# Nanobody variants against a thiol:disulfide interchange protein

A phenylalanine on a surface loop marks the site examined here on a thiol:disulfide interchange protein from Enterobacteriaceae. Nearby helices add both hydrophobic and charged side chains.

Target sequence: MTLFLTPDGKHVISGYLYDDKGQNLSEGYFKEAIYTPLGREMWKELNDAGPLKEGADSAARKVIVFADPFCPYCKTFWSAAQPWVKAGKVQLNTLLVAFLNPKSGRYATAILNAKDPVAAWQEYELSGGKKVPRFDGVTPRETFNLLQHNQKLMDDLGASATPAIYYMNEQNELQQVVGMPDKKQLLEMFGPEP

Starting nanobody: QVQLQESGGGLVQAGGSLRLSCAASAADTSNYWLGWYRQAPGKERAAAAAASYRGFTYAADSVKGRFTISRDNAKNTVYLQMNSLKPEDTAVYYCAAENSYGDDLEYWGQGTQVTVSS

All structures and changes in binding are computed, not measured. Numbering is sequential along each chain, not by an antibody scheme. Each round mutates the running best, initially the starting nanobody, and mutations carry forward only where stated.

## Round 1: R54Y/G102Q/D104E

Binder R54, in CDR2, lies against target Q151 and forms a salt bridge with D155. In CDR3, the G102 backbone hydrogen-bonds to target T139, while D104 grazes target R106, G137 and V138. R54Y/G102Q/D104E: a worse binder, by prediction. No reliable pose emerges, and the three effects cannot be separated.

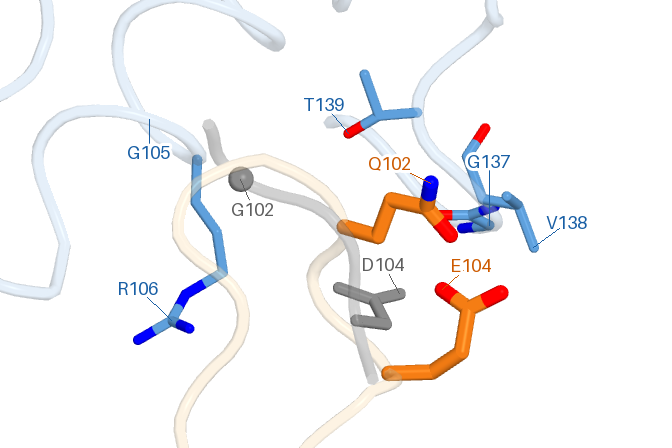
G102Q and D104E near target R106 and T139, with old side chains gray, new ones orange and target residues blue. Each close-up shows one of several predicted models, with close polar atoms joined by dashes; the text follows the consensus of the predictions, so the two can differ.

## Round 2: F56Y

The binder is altered by F56Y, at a CDR2 ring resting on target F99 and S160. Its predicted grip is thereby tightened. Tyrosine keeps the F99 contact and hydrogen-bonds to the S160 backbone, so the added hydroxyl probably anchors an already well-placed ring. This becomes the running best.

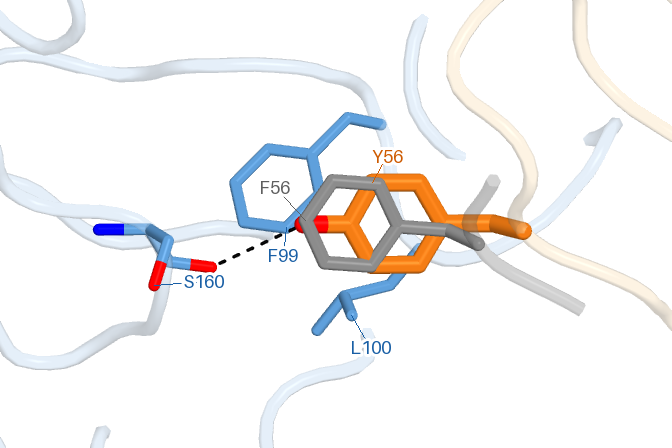
F56Y beside target F99, L100 and S160.

## Round 3: G102I/D103T

Both CDR3 residues hydrogen-bond to target T139 through their backbones. If the binder takes on G102I/D103T, its engagement is expected to be greatly enhanced.

I102 meets target F144, and binder Y101 gains contact with target A98. T103 keeps the backbone bond, leans on target R106 and bonds to the backbones of target G137 and T139. Added hydrophobic contact and a short hydroxyl-bearing side chain may both help. The pair is carried forward.

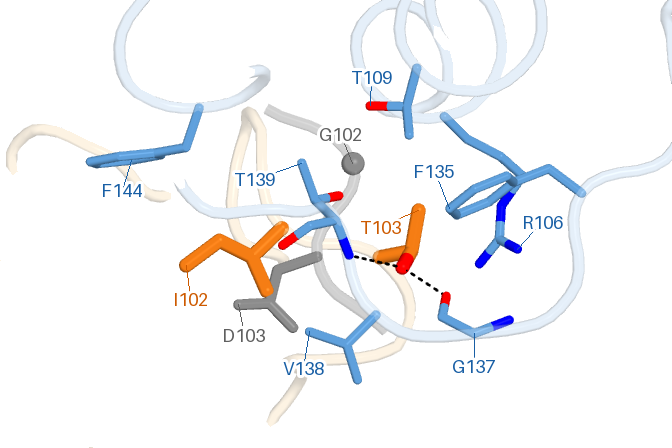
G102I and D103T among target R106, G137, T139 and F144.

## Round 4: I102G

Binder I102 sits against target F144. In this model, I102G appears to leave the nanobody worse at binding. Glycine only skims the target, and binder Y101 loses its backbone bond to target T139. The salt bridge to target R106 passes from binder D104 to E106. Isoleucine's packing seems useful in this background.

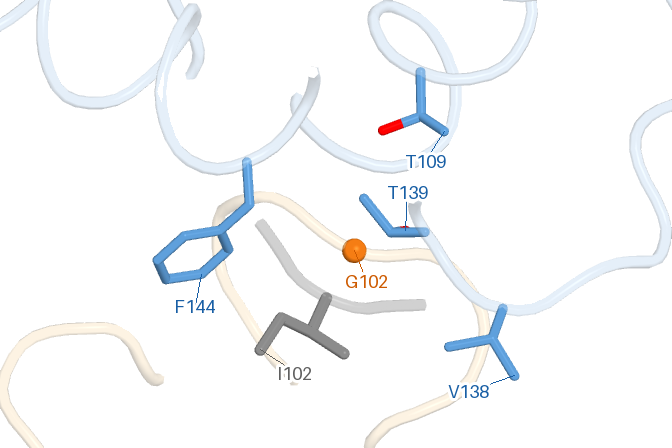
I102G near target T139 and F144.

## Round 5: Y56F/E98V/T103W

Binder Y56 contacts target F99 and S160. In CDR3, E98 pairs with target K103, and T103 engages target R106, G137 and T139. After Y56F/E98V/T103W, the predicted affinity is much lower. The binder cannot be placed with confidence; lost polar contacts and tryptophan's bulk could each contribute.

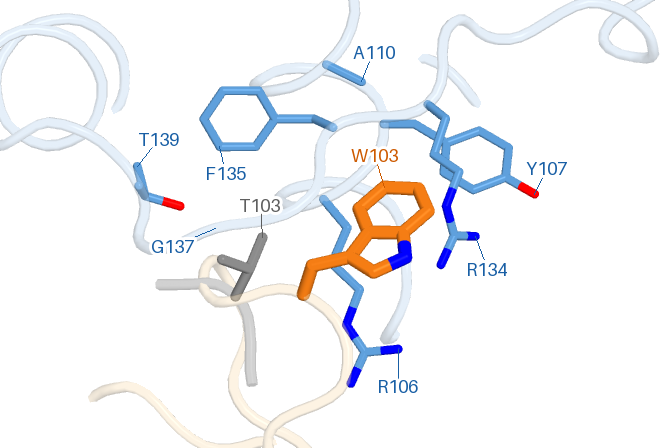
T103W among target R106, F135, G137 and T139.

## Round 6: T103E

Binder T103 bonds to the target backbone at G137 and T139. T103E: a far worse binder, as computed. No dependable pose results. Although target R106 offers a positive charge nearby, glutamate is probably too long here and lacks threonine's hydroxyl donor.

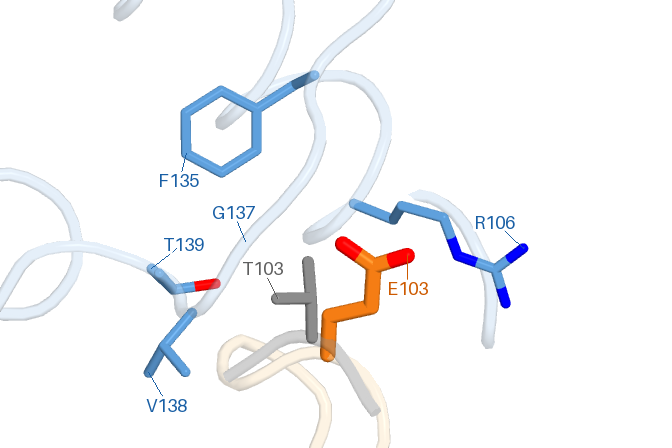
T103E beside target R106, G137 and T139.

## Round 7: W33L

The binder is altered by W33L, replacing a CDR1 ring that covers target L100, N101 and P102. Its modelled grip is thereby loosened sharply. The pose becomes uncertain, perhaps because leucine cannot match tryptophan's broad, flat surface against this loop.

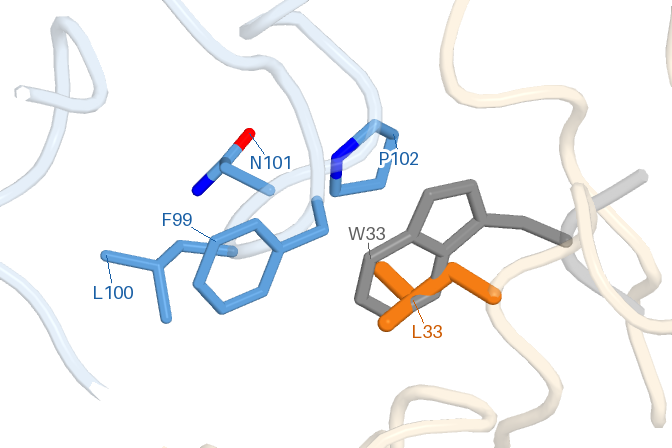
W33L at the target loop from F99 to P102.

## Round 8: Y56L/S100Y/I102Y

Binder Y56 engages target F99 and S160, S100 brushes target A98 and G105, and I102 meets target F144. With Y56L/S100Y/I102Y, engagement is expected to be severely impaired. No trustworthy pose is found. Two new rings may crowd CDR3 while CDR2 loses one.

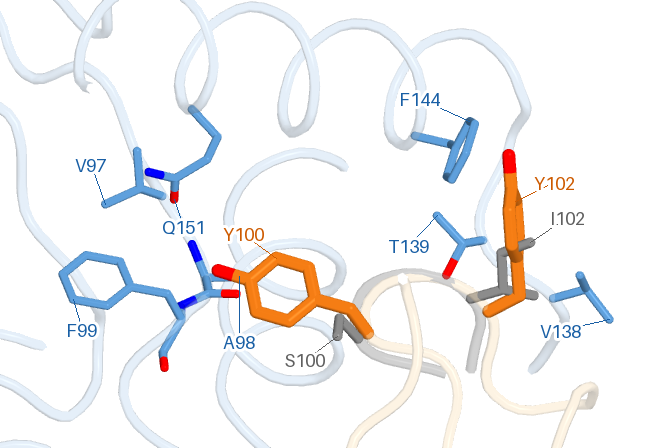
S100Y and I102Y, overlaid on the earlier pose, near target A98, T139 and F144.

## Round 9: R54G

Binder R54 touches target Q151 and pairs with D155. In this model, R54G appears to leave the nanobody much worse at binding. Glycine makes no lasting contact, and the losses spread: binder Y56 and T103 lose their bonds to the backbones of target S160 and T139, respectively, and I102 leaves target F144. Glycine's flexibility may unsettle CDR2, so the missing charge need not be the cause.

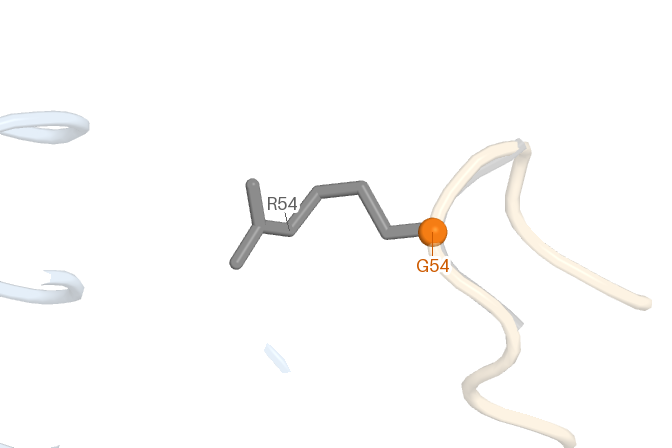
R54G, with the earlier binder overlaid on the new pose.

## Round 10: Y56L/T103M

Binder Y56 rests on target F99, and both Y56 and T103 hydrogen-bond to the target backbone. After Y56L/T103M, the computed affinity is much lower. The pose is unresolved. Removing both hydroxyls plausibly costs those bonds, though neither mutation is tested alone.

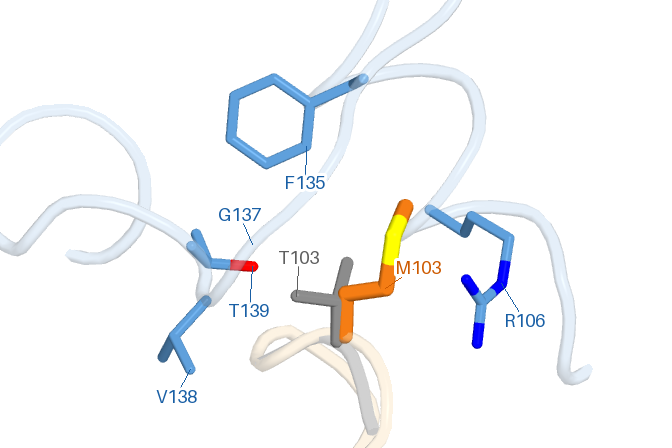
T103M, overlaid on the earlier pose, near target R106, G137 and T139.

## Round 11: S100N/Y101L/T103S

Binder S100 lightly touches the target, Y101 lies against target A98, F144, L147 and Q148, and T103 bonds to target G137 and T139. S100N/Y101L/T103S: a worse binder in the prediction.

N100 remains peripheral, S103 preserves threonine's contacts, and L101 keeps the helix contacts but misses target A98. Reduced packing by the smaller side chains is a possible cause.

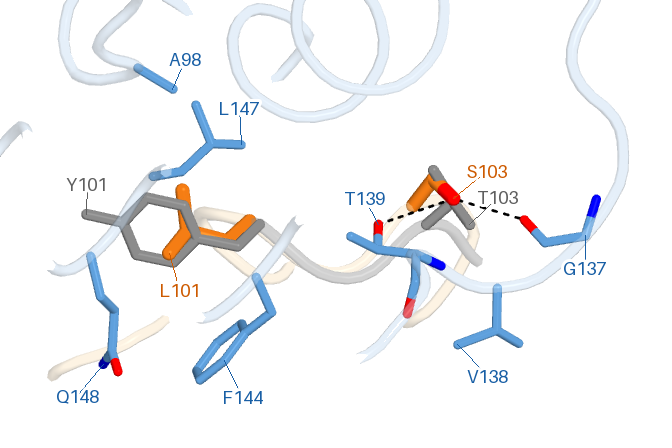
Y101L and T103S among target A98, T139, F144 and L147.

## Round 12: I102G/D104E/E106D

Binder I102 contacts target F144, D104 pairs with target R106, and E106 has no stable partner. The binder is altered by I102G/D104E/E106D. Its predicted grip is thereby tightened.

D106 takes over the salt bridge as E104 disengages, and G102 bonds backbone to backbone with target T139. Binder framework residue Y37 bonds to target K103, and E98 reaches target P102. T103 shifts its packing from target R106 to T139, giving up two hydrogen bonds. Since I102G alone is unfavorable, the acidic swaps probably let CDR3 settle differently. This becomes the running best.

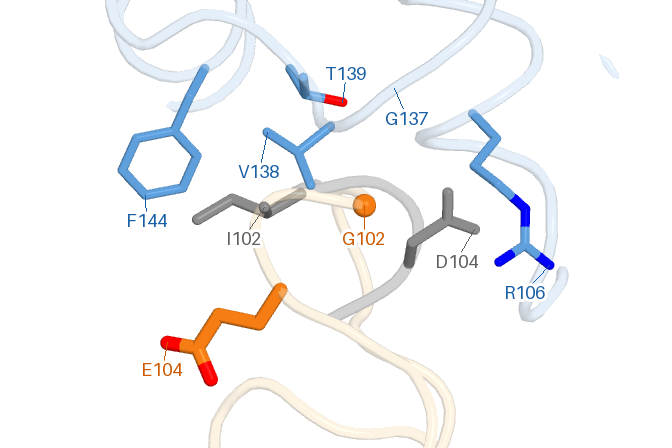
I102G and D104E near target R106, T139 and F144.

## Round 13: W33R

Binder W33 spans target F99 through P102. If the binder takes on W33R, its engagement is predicted to be greatly impaired. No convincing pose remains, suggesting that a flexible, charged side chain suits this largely nonpolar loop poorly.

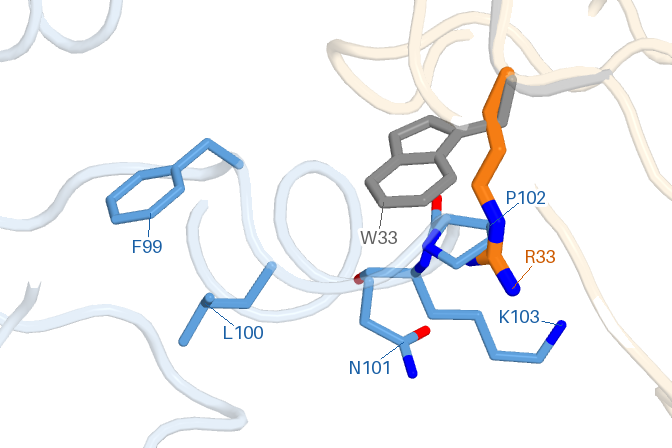
W33R, overlaid on the earlier pose, beside target F99 through K103.

## Round 14: W33G/E98T/N99H

Binder W33 covers that same loop, E98 contacts target P102 and K103, and N99 grazes target P102. In this model, W33G/E98T/N99H appears to leave the nanobody far worse at binding. Its placement is uncertain, plausibly because both the ring and a salt bridge are removed.

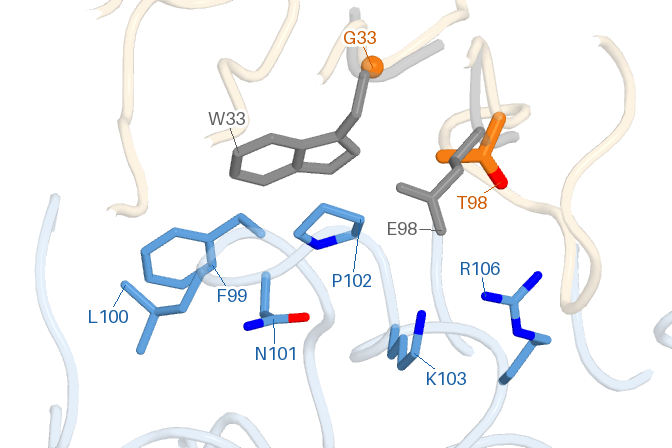
W33G and E98T, overlaid on the earlier pose, near target F99, P102 and K103.

## Round 15: W33N/Y101M

Binder W33 lies on the target's F99 loop, and Y101 on target A98 and the F144 helix. After W33N/Y101M, the predicted affinity is much lower. No reliable pose is obtained. Given the other W33 variants, losing tryptophan may suffice, leaving methionine's effect unknown.

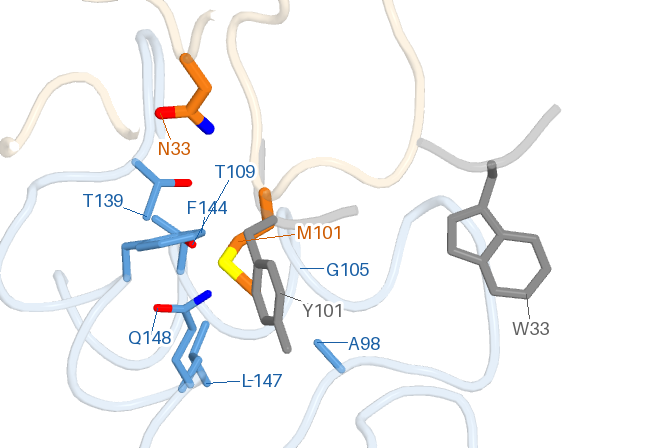
W33N and Y101M, with target A98, F144, L147 and Q148.

## Round 16: N99Y

Binder N99, in CDR3, makes only glancing contact with target P102. N99Y: a much worse binder, as modelled. Tyrosine reaches target F144, but G102 loses its bond to target T139, and T103 moves from target T139 and F144 to R106. Although binder Y101 gains a backbone bond to target T109, the larger ring seems to displace CDR3.

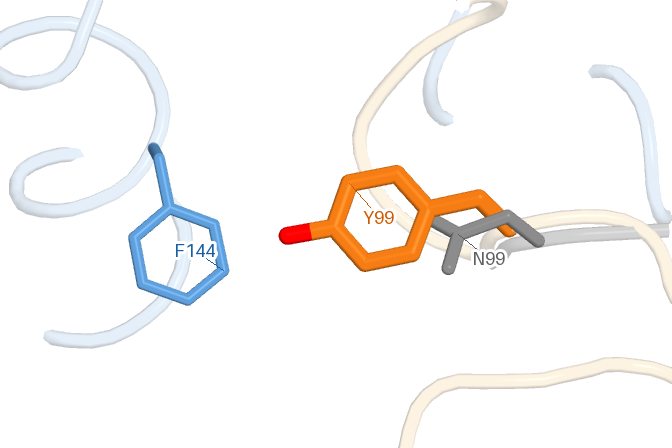
N99Y beside target F144.

## Round 17: R54S/S100N

Binder R54 pairs with target D155, while S100 skims target P102 and G105. The binder is altered by R54S/S100N. Its predicted grip stays about as it was.

S54 has no persistent contact, N100 remains marginal, and binder G102 gains a backbone bond to target T139. The salt bridge appears dispensable here, although compensation by S100N is possible. The running best is unchanged.

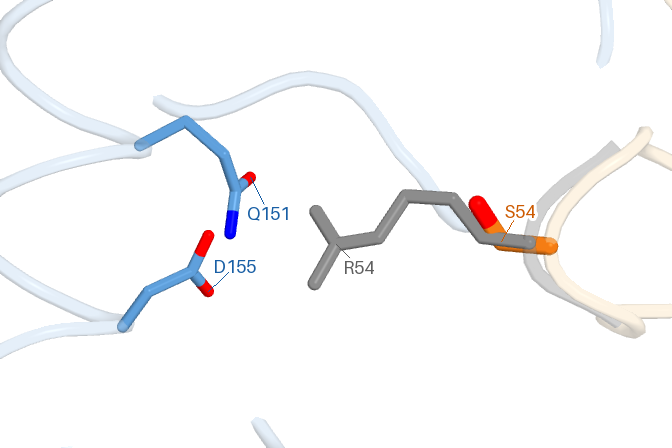
R54S near target Q151 and D155.

## What the target favors

The best design comes from round 12. It carries F56Y/D103T/D104E/E106D relative to the start and is predicted to bind far better, with a confidently modelled interface.

Final sequence: QVQLQESGGGLVQAGGSLRLSCAASAADTSNYWLGWYRQAPGKERAAAAAASYRGYTYAADSVKGRFTISRDNAKNTVYLQMNSLKPEDTAVYYCAAENSYGTELDYWGQGTQVTVSS

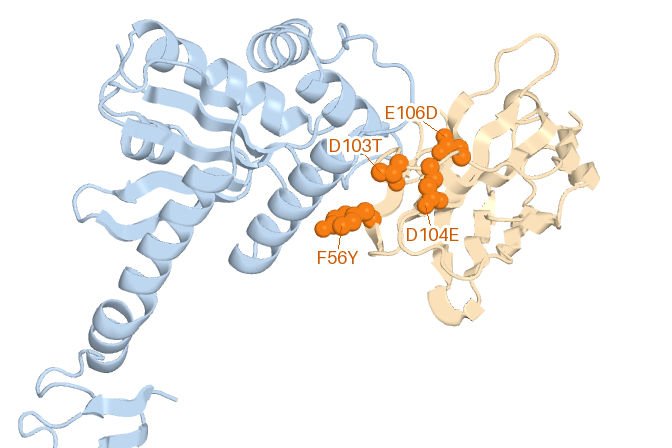
The final complex, with the target pale blue, the binder pale orange and side chains that differ from the start as orange spheres.

The predictions favor aromatic cover on two target patches. Binder W33, Y56 and Y58 lie along the loop from F99 to P102, with Y56 also bonding to target S160, while binder Y101 meets target A98, F144, L147 and Q148.

Near target T139, they favor backbone hydrogen bonds from CDR3 and a short hydroxyl-bearing residue, preferably threonine, at binder position 103. Binder position 102 depends on context: isoleucine is preferred alongside D104/E106, yet glycine serves alongside E104/D106. Acidic binder residues at 98 and 106 complement target K103 and R106.

In the binder, the predictions disfavor replacing W33, long or bulky side chains at 103, tyrosine at 99 and glycine at 54, although serine at 54 is tolerated together with S100N.